# Side-chain swaps in a minibinder against a STAS domain protein

The target was a STAS domain-containing protein from Chloroflexota, and the sequence used may represent a single domain of it.

Target sequence: MNSDFKISSEQVQASVAVTVFHVSGWLDAQSEGQLLETARLAHDEGARYLLIDMSGLDTLTSAGMRALQKVYQMYTPKDEQVKVAHLKLCNAPPQIYNVLGITGFLQNIKMYESLDDAVESFGGE

The site was mostly helical. The target's Met65, Val99, Ile102, Thr103 and Phe105 formed a largely nonpolar surface, accompanied by polar Ser62, Gln69, Gln95, Asn98 and Asn108 and charged Glu32, Arg66 and Lys70.

Starting binder sequence: SEKDDEPYGSEGYAKQFLKNLISILESGKQSKEVKDFIKYLKKLYNDKEKKLLWKDFKEVSKGFIYIAENHGYKKHPQAQEAAKLLKYVVYN

Structure prediction before any mutation:
Amino acid sequence: MNSDFKISSEQVQASVAVTVFHVSGWLDAQSEGQLLETARLAHDEGARYLLIDMSGLDTLTSAGMRALQKVYQMYTPKDEQVKVAHLKLCNAPPQIYNVLGITGFLQNIKMYESLDDAVESFGGE
Amino acid sequence: SEKDDEPYGSEGYAKQFLKNLISILESGKQSKEVKDFIKYLKKLYNDKEKKLLWKDFKEVSKGFIYIAENHGYKKHPQAQEAAKLLKYVVYN
């Protein structure tokens, strides 16, 4: 299986500064490291609120889900007294949305139907 | 693999995954084998001391797929859809 995984990043200023990853292709065992490294570098540079736009994803495997969980943990402070979401998702294709639903993933990571709705949601929780 | 020994996530997602599968199976006709599997899932759900690992996620998913295909859920749309989604995740 070929993981043609790509990330493009942008900054969007809303109530807070939001880093957006536009992901495409296959999020799997081969691409897991690219997602984790990109998220880590952004976090080291000061990113605190991350939105992953999943509109371009073709495939999500269990390794890809593990990578998303690690990004969630990376961006979620352990001792934050006010509980706010630091990682959100948007635009998941229907099969990927349904996978995230049945597997319980969306219990902790919110999914939005549009990038604009997701961006506007940060900071207002 | 060693990655399969990592925790599946927070307690909240592990419990929601197990709850989703239990709910689907309880909405169908339960043979003894299905009742035994539900009991196993409920034991995992109620275990306050042991985190669900990725290997447990895979084992639970494979068990659910087997039941959906072999134990009277072939005409149960919700079980068939869940099995299809879990196959997509586990076998890709």

This 92-residue minibinder met the site with its N-terminal loop and helices 1, 3 and 4. All structures and binding outcomes described here were computed, and none was measured. Each variant was made from the running best and compared with it, and its swaps were carried forward only if the prediction improved.

## Y88I

The predicted consequence of Y88I was strengthened binding. In binder helix 4, Tyr88 had lain against the target's Thr59, Gln95 and Val99 and hydrogen-bonded to its Leu60 backbone. Isoleucine kept only Gln95, but the binder's Tyr8 gained contact with target Met65, and its Gly9 backbone bonded to target Gln69. The smaller side chain may have let the binder settle differently. Y88I was carried forward.

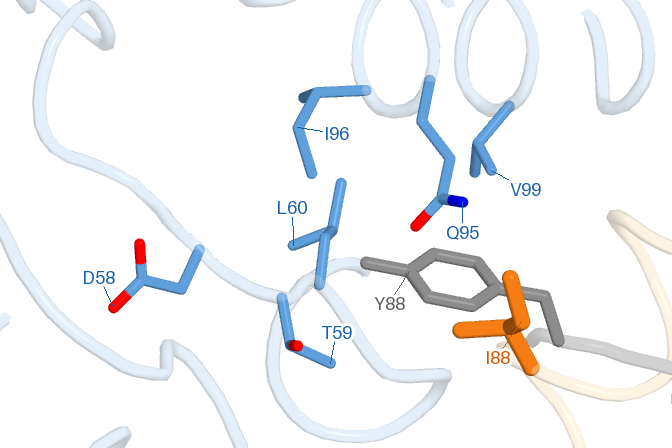
Y88I near target Thr59, Gln95 and Val99, with the old side chain gray, the new one orange and target residues blue. Only one of the repeated predictions is pictured each time, with dashes for its possible hydrogen bonds; some don't hold up in repeat predictions, and the text doesn't count them.

## Y8L/V89H

Y8L/V89H was evaluated for binding, and the computed call was strongly unfavorable. The binder's loop residue Tyr8 had touched target Met65 and Phe105 and bonded to the Thr103 backbone, while Val89 in binder helix 4 had nestled against target Ser62, Met65 and Val99. The variant could not be placed reliably, and neither swap could be blamed alone.

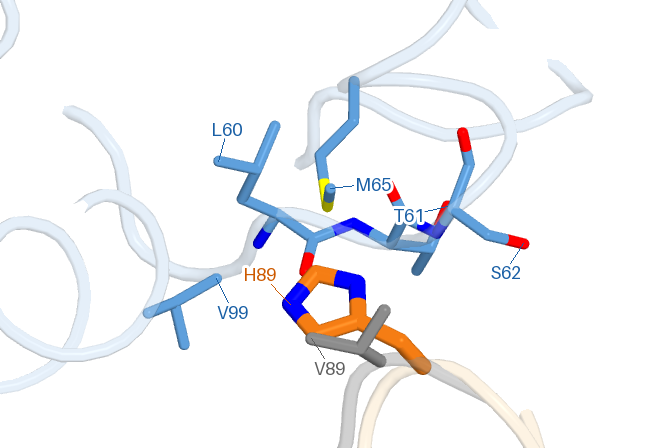
V89H laid onto the earlier pose, near target Ser62, Met65 and Val99.

## F17Q/V89N

F17Q/V89N appeared highly detrimental to predicted binding. Phe17, in binder helix 1, had rested on target Thr103. Both swaps put polar amides where nonpolar side chains had met the target, which probably made burial costlier. No dependable bound arrangement emerged.

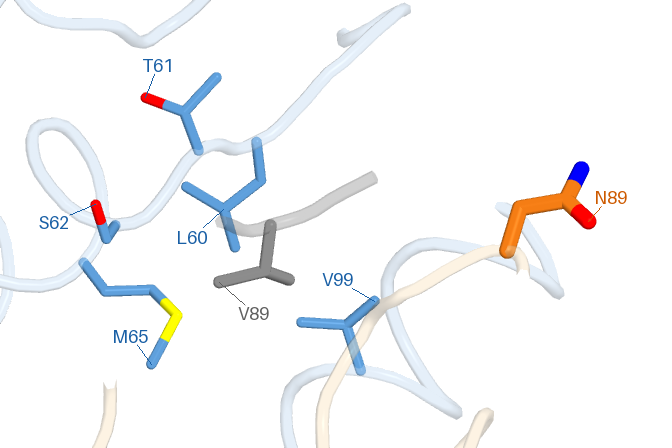
V89N superimposed on the earlier pose, beside target Ser62, Met65 and Val99.

## G9Y/L85Y

Modelled binding strength for G9Y/L85Y was far lower than for the running best. Tyr9 in the binder loop leaned on target Gln69 but lacked glycine's backbone hydrogen bond to it. In binder helix 4, Tyr85 kept leucine's contacts with target Asn98 and Val99, reached Gln95 and bonded to Asn98. Either ring may have been too bulky, despite the added contacts.

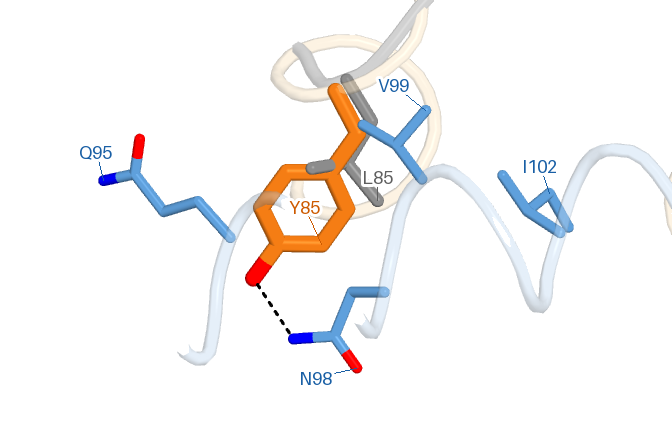
L85Y among target Gln95, Asn98, Val99 and Ile102.

## L85V

According to the prediction, L85V bound worse than the running best. Valine still touched target Asn98 and Val99 and added Ile102, but the binder's Asn20 and Leu21 stopped packing against that isoleucine. The cost may therefore have arisen in helix 1, away from the swap.

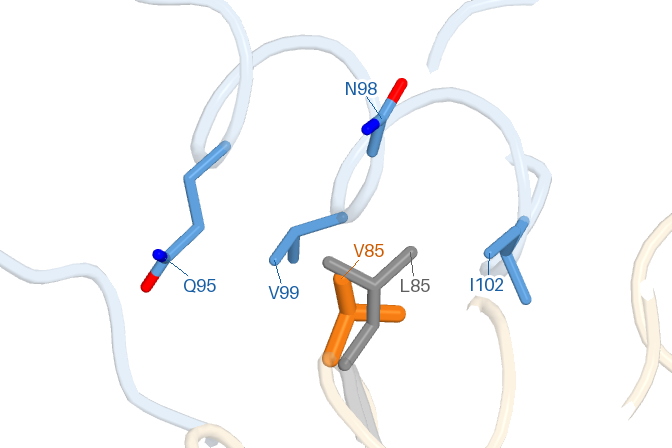
L85V facing target Asn98, Val99 and Ile102.

## G12S

With G12S, the binder's expected affinity was preserved. Gly12 in binder helix 1 had only grazed target Gln107, whereas serine hydrogen-bonded to target Asn108. Such a bond may merely repay the cost of displacing water. The swap was not kept.

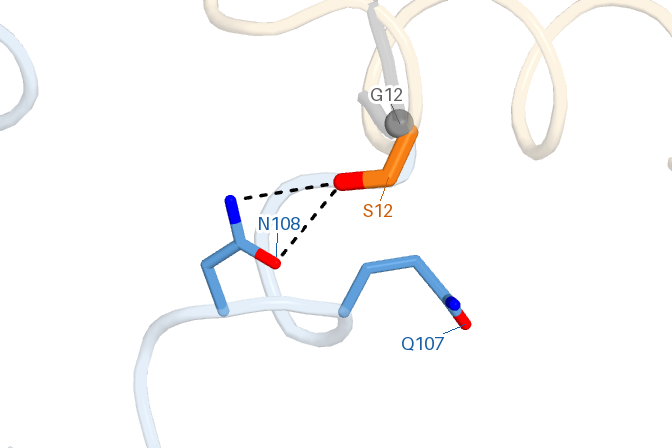
G12S beside target Gln107 and Asn108.

## D4W/F57M

D4W/F57M resulted in weaker predicted binding. In the binder loop, Asp4 had lacked a steady partner, and tryptophan reached target Ser62, Ala63 and Arg66. In binder helix 3, however, Met57 lost phenylalanine's contact with target Thr103. The binder's Val89 also lost its backbone bond to target Ser62 and its contact with Val99. These losses plausibly outweighed the new packing.

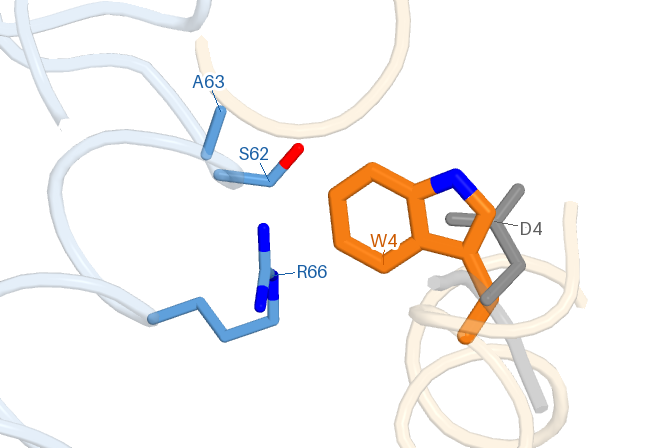
D4W with target Ser62, Ala63 and Arg66.

## L85T

The computed verdict on L85T was neutral, and leucine stayed. Threonine retained the contacts with target Asn98 and Val99. It is about the size of valine, so shortening alone could not explain the L85V result; here the helix 1 contacts survived.

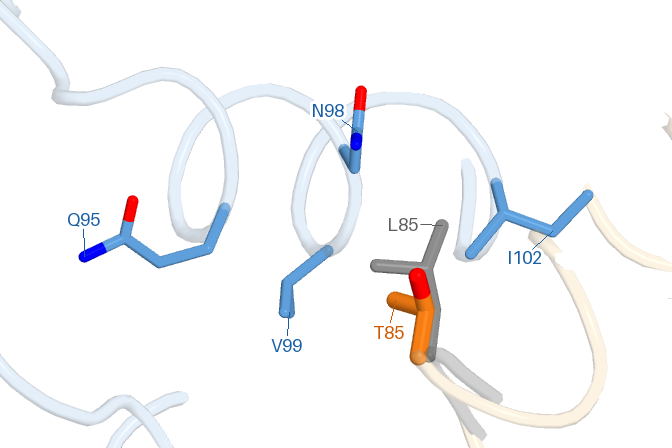
L85T near target Asn98, Val99 and Ile102.

## L21Y/V89P

L21Y/V89P appeared severely damaging to modelled binding. Leu21 in binder helix 1 had touched target Ile102, where tyrosine may have been too large. Proline lacks a backbone NH and could have distorted binder helix 4 where it bonded to target Ser62. No trustworthy pose was available to check either idea.

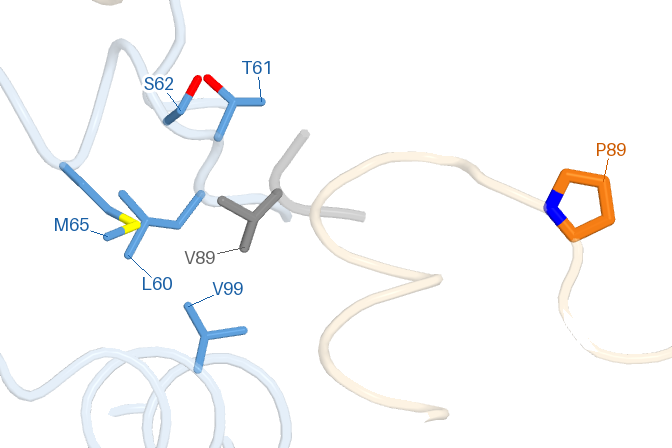
V89P placed on the earlier pose, near target Ser62, Met65 and Val99.

## D4P

Predicted binding for D4P fell far below that of the running best. Neither side chain held steady contact with the target, but the neighboring binder residue Lys3 lost its salt bridge to target Glu32. Proline's restricted backbone may have steered the loop away from that pairing.

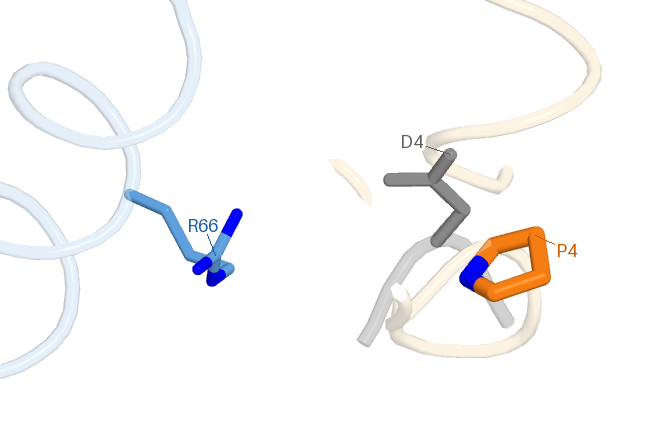
D4P and target Arg66.

## F17Y/N20T

F17Y/N20T was predicted to bind much like the running best and was set aside. In binder helix 1, Tyr17 kept contact with target Thr103 and added Ile102. The binder's Thr20 still touched target Ile102 but lost asparagine's hydrogen bonds to the Gly101 and Ile102 backbone. Gain and loss may have cancelled.

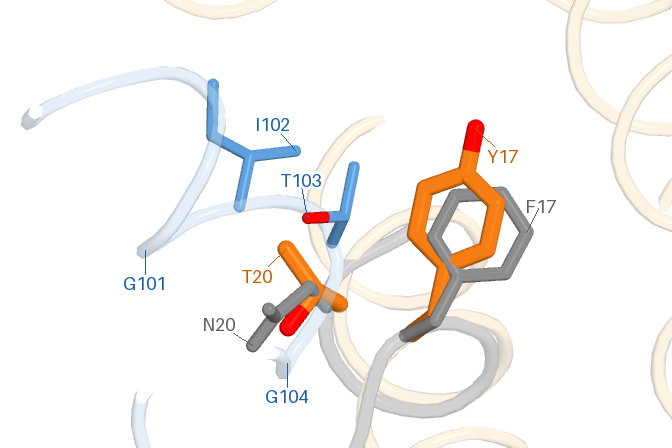
F17Y/N20T along target Gly101, Ile102, Thr103 and Gly104.

## V89Y

Where V89Y was made, computed affinity dropped steeply. No convincing complex formed in the model. This single swap showed that binder position 89 was sensitive in its own right, probably because the space among target Ser62, Met65 and Val99 suited a compact, nonpolar side chain.

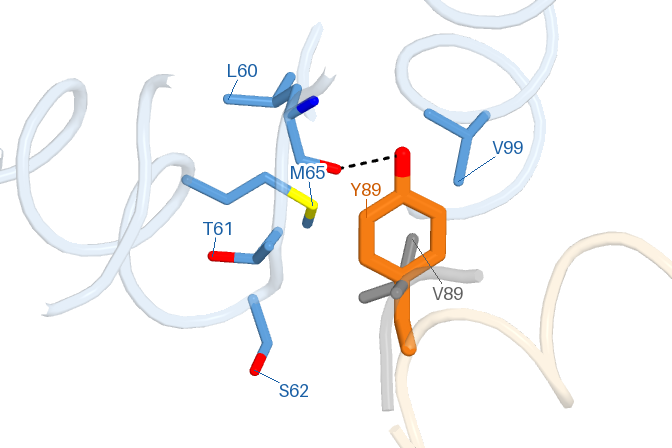
V89Y with target Ser62, Met65 and Val99.

## K3Y/N20F

The modelled consequence of K3Y/N20F was greatly weakened binding. The binder's Tyr3 still lay against target Arg66 but could not replace lysine's salt bridge to Glu32. Its Phe20 touched target Ile102 without asparagine's bonds to the backbone. Since F17Y/N20T had tolerated losing those bonds, the missing charge or the ring's bulk seemed the likelier cause.

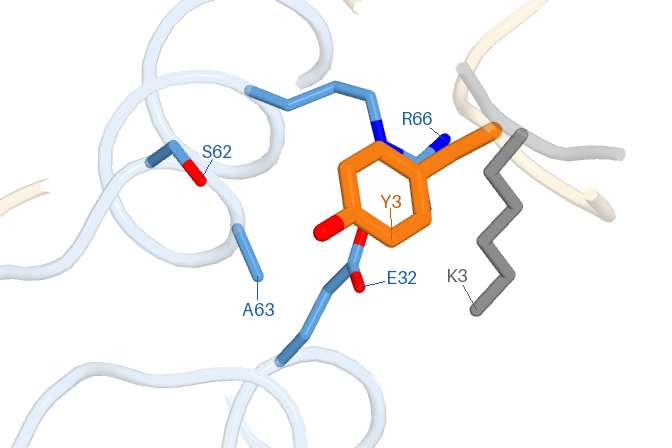
K3Y near target Glu32 and Arg66.

## F57S/I88T

For F57S/I88T, the predicted effect on binding was judged very unfavorable. Serine removed the binder ring that had covered target Thr103, and threonine put a hydroxyl where isoleucine had met target Gln95. Lost nonpolar surface was a plausible cause, although the variant's placement remained uncertain.

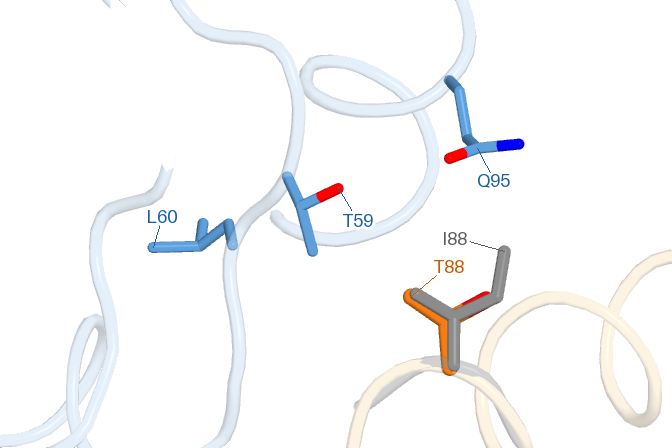
I88T overlaid on the earlier pose, beside target Thr59, Leu60 and Gln95.

## S10D/Y13I

S10D/Y13I appeared beneficial to predicted binding. Asp10 in the binder loop kept serine's hydrogen bond to target Asn108. In binder helix 1, Ile13 retained tyrosine's contacts with target Gly104, Phe105 and Asn108, giving up Ile109. Elsewhere, the binder's Trp54 gained a hydrogen bond to target Gln69, and its Leu85 regained target Ile102, suggesting a closer overall fit. Both swaps joined Y88I in the running best.

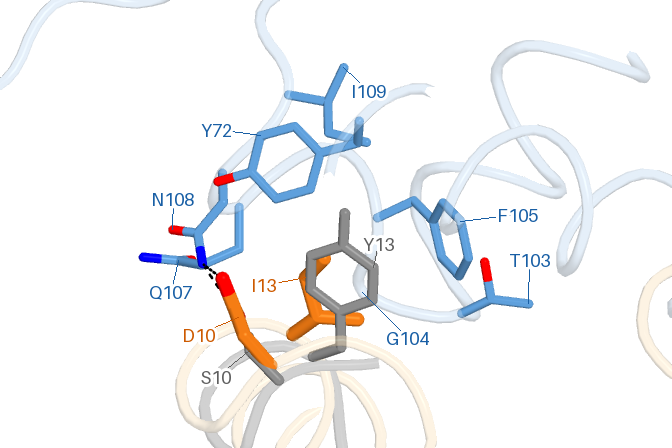
S10D/Y13I around target Gly104, Phe105, Asn108 and Ile109.

## Y8Q/I13V

Computed binding strength for Y8Q/I13V was much lower than for the running best. The binder's Gln8 only brushed target Gln69 and Thr103, losing tyrosine's hydrogen bond and its packing on Met65 and Phe105. Its shorter Val13 reached only target Gly104. Both swaps thus withdrew from target Phe105, which may explain the size of the loss.

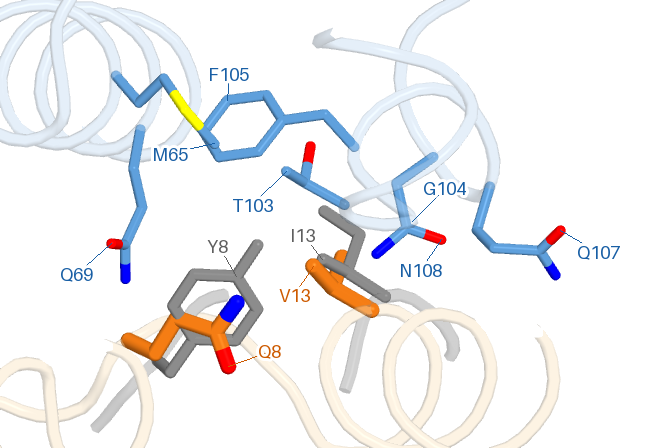
Y8Q/I13V near target Met65, Thr103, Gly104 and Phe105.

## L86D/I88V

According to the model, L86D/I88V bound less well than the running best. Leu86 in binder helix 4 had skimmed target Ile102 and Thr103, whereas aspartate made no lasting contact. The binder's Val88 shifted from target Gln95 to Ser62 and Val99, and its Leu85 lost target Asn98 and Val99. Either swap might have reseated the helix.

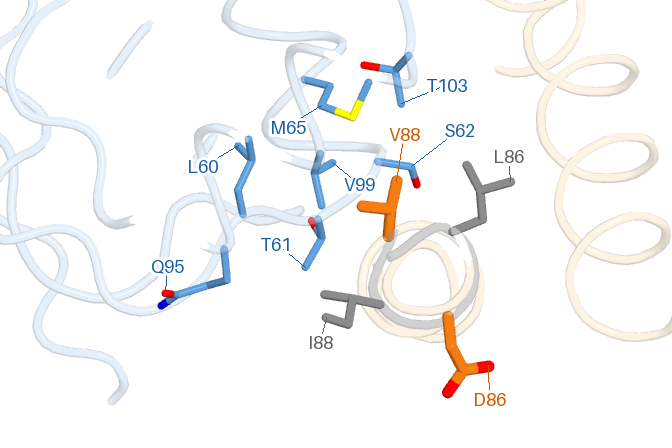
L86D/I88V with target Ser62, Gln95, Val99 and Thr103.

## D10N

With D10N, predicted affinity held level, and aspartate was retained. Asparagine bonded to target Asn108 as aspartate and serine had, suggesting that binder position 10 did not need a negative charge.

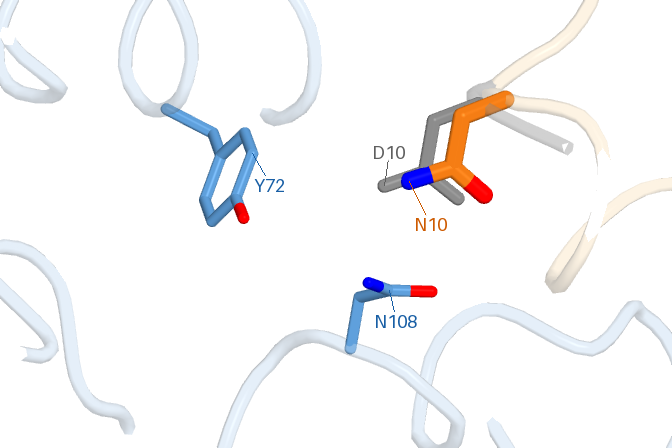
D10N beside target Tyr72 and Asn108.

## I13Y/K62E

I13Y/K62E led to weaker computed binding. The binder's restored Tyr13 kept isoleucine's partners and also touched target Gln69, which lost its hydrogen bond to binder Trp54. Position 62 in binder helix 3 made no steady contact as lysine or glutamate. This was consistent with a preference for isoleucine at 13, although the charge reversal could have contributed.

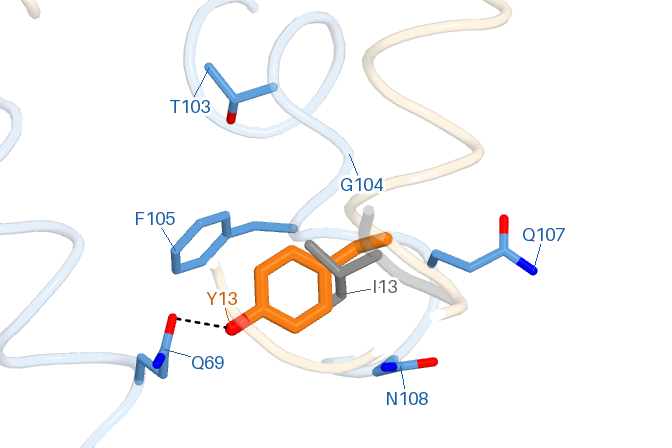
I13Y among target Gln69, Gly104, Phe105 and Asn108.

## S10D/Y13I/Y88I and the target's preferences

The overall best design carried S10D/Y13I/Y88I. It was predicted to bind far better than the start, with a confidently modelled interface.

Final binder sequence: SEKDDEPYGDEGIAKQFLKNLISILESGKQSKEVKDFIKYLKKLYNDKEKKLLWKDFKEVSKGFIYIAENHGYKKHPQAQEAAKLLKIVVYN

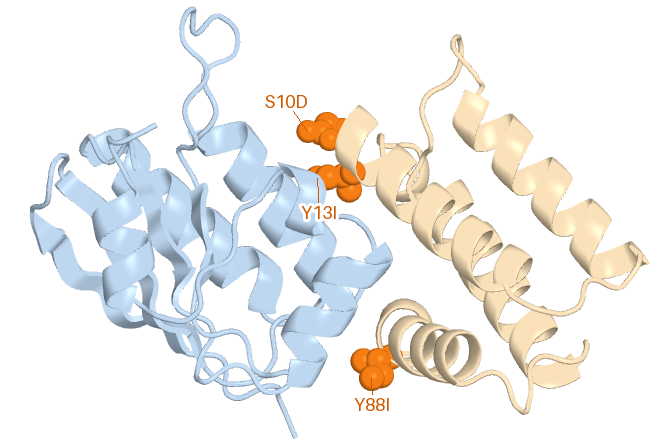
The final complex, with the target pale blue, the binder pale orange and side chains differing from the start as orange spheres.

The predictions favored a binder that covered the target's nonpolar surface with well-fitted side chains. The binder's aromatic Tyr8 and Trp54 met target Met65 and Phe105, its Phe17 and Phe57 met target Thr103, and its Leu21, Ala82 and Leu85 surrounded target Ile102. Isoleucine was preferred to tyrosine at binder position 88, and probably at 13. Position 89 favored compact valine: every variant replacing it fared far worse, though only tyrosine was tested alone.

Around this core, the favored designs kept binder Lys3 paired with target Glu32, the binder's Gly9 backbone bonded to target Gln69, and a small polar residue at binder position 10 for target Asn108. The predictions argued against proline at binder position 4, valine at 85 and, on the evidence of paired swaps only, removing the rings at 8, 17 or 57. Extra contacts at a swapped position often brought no predicted gain, especially when contacts elsewhere were lost.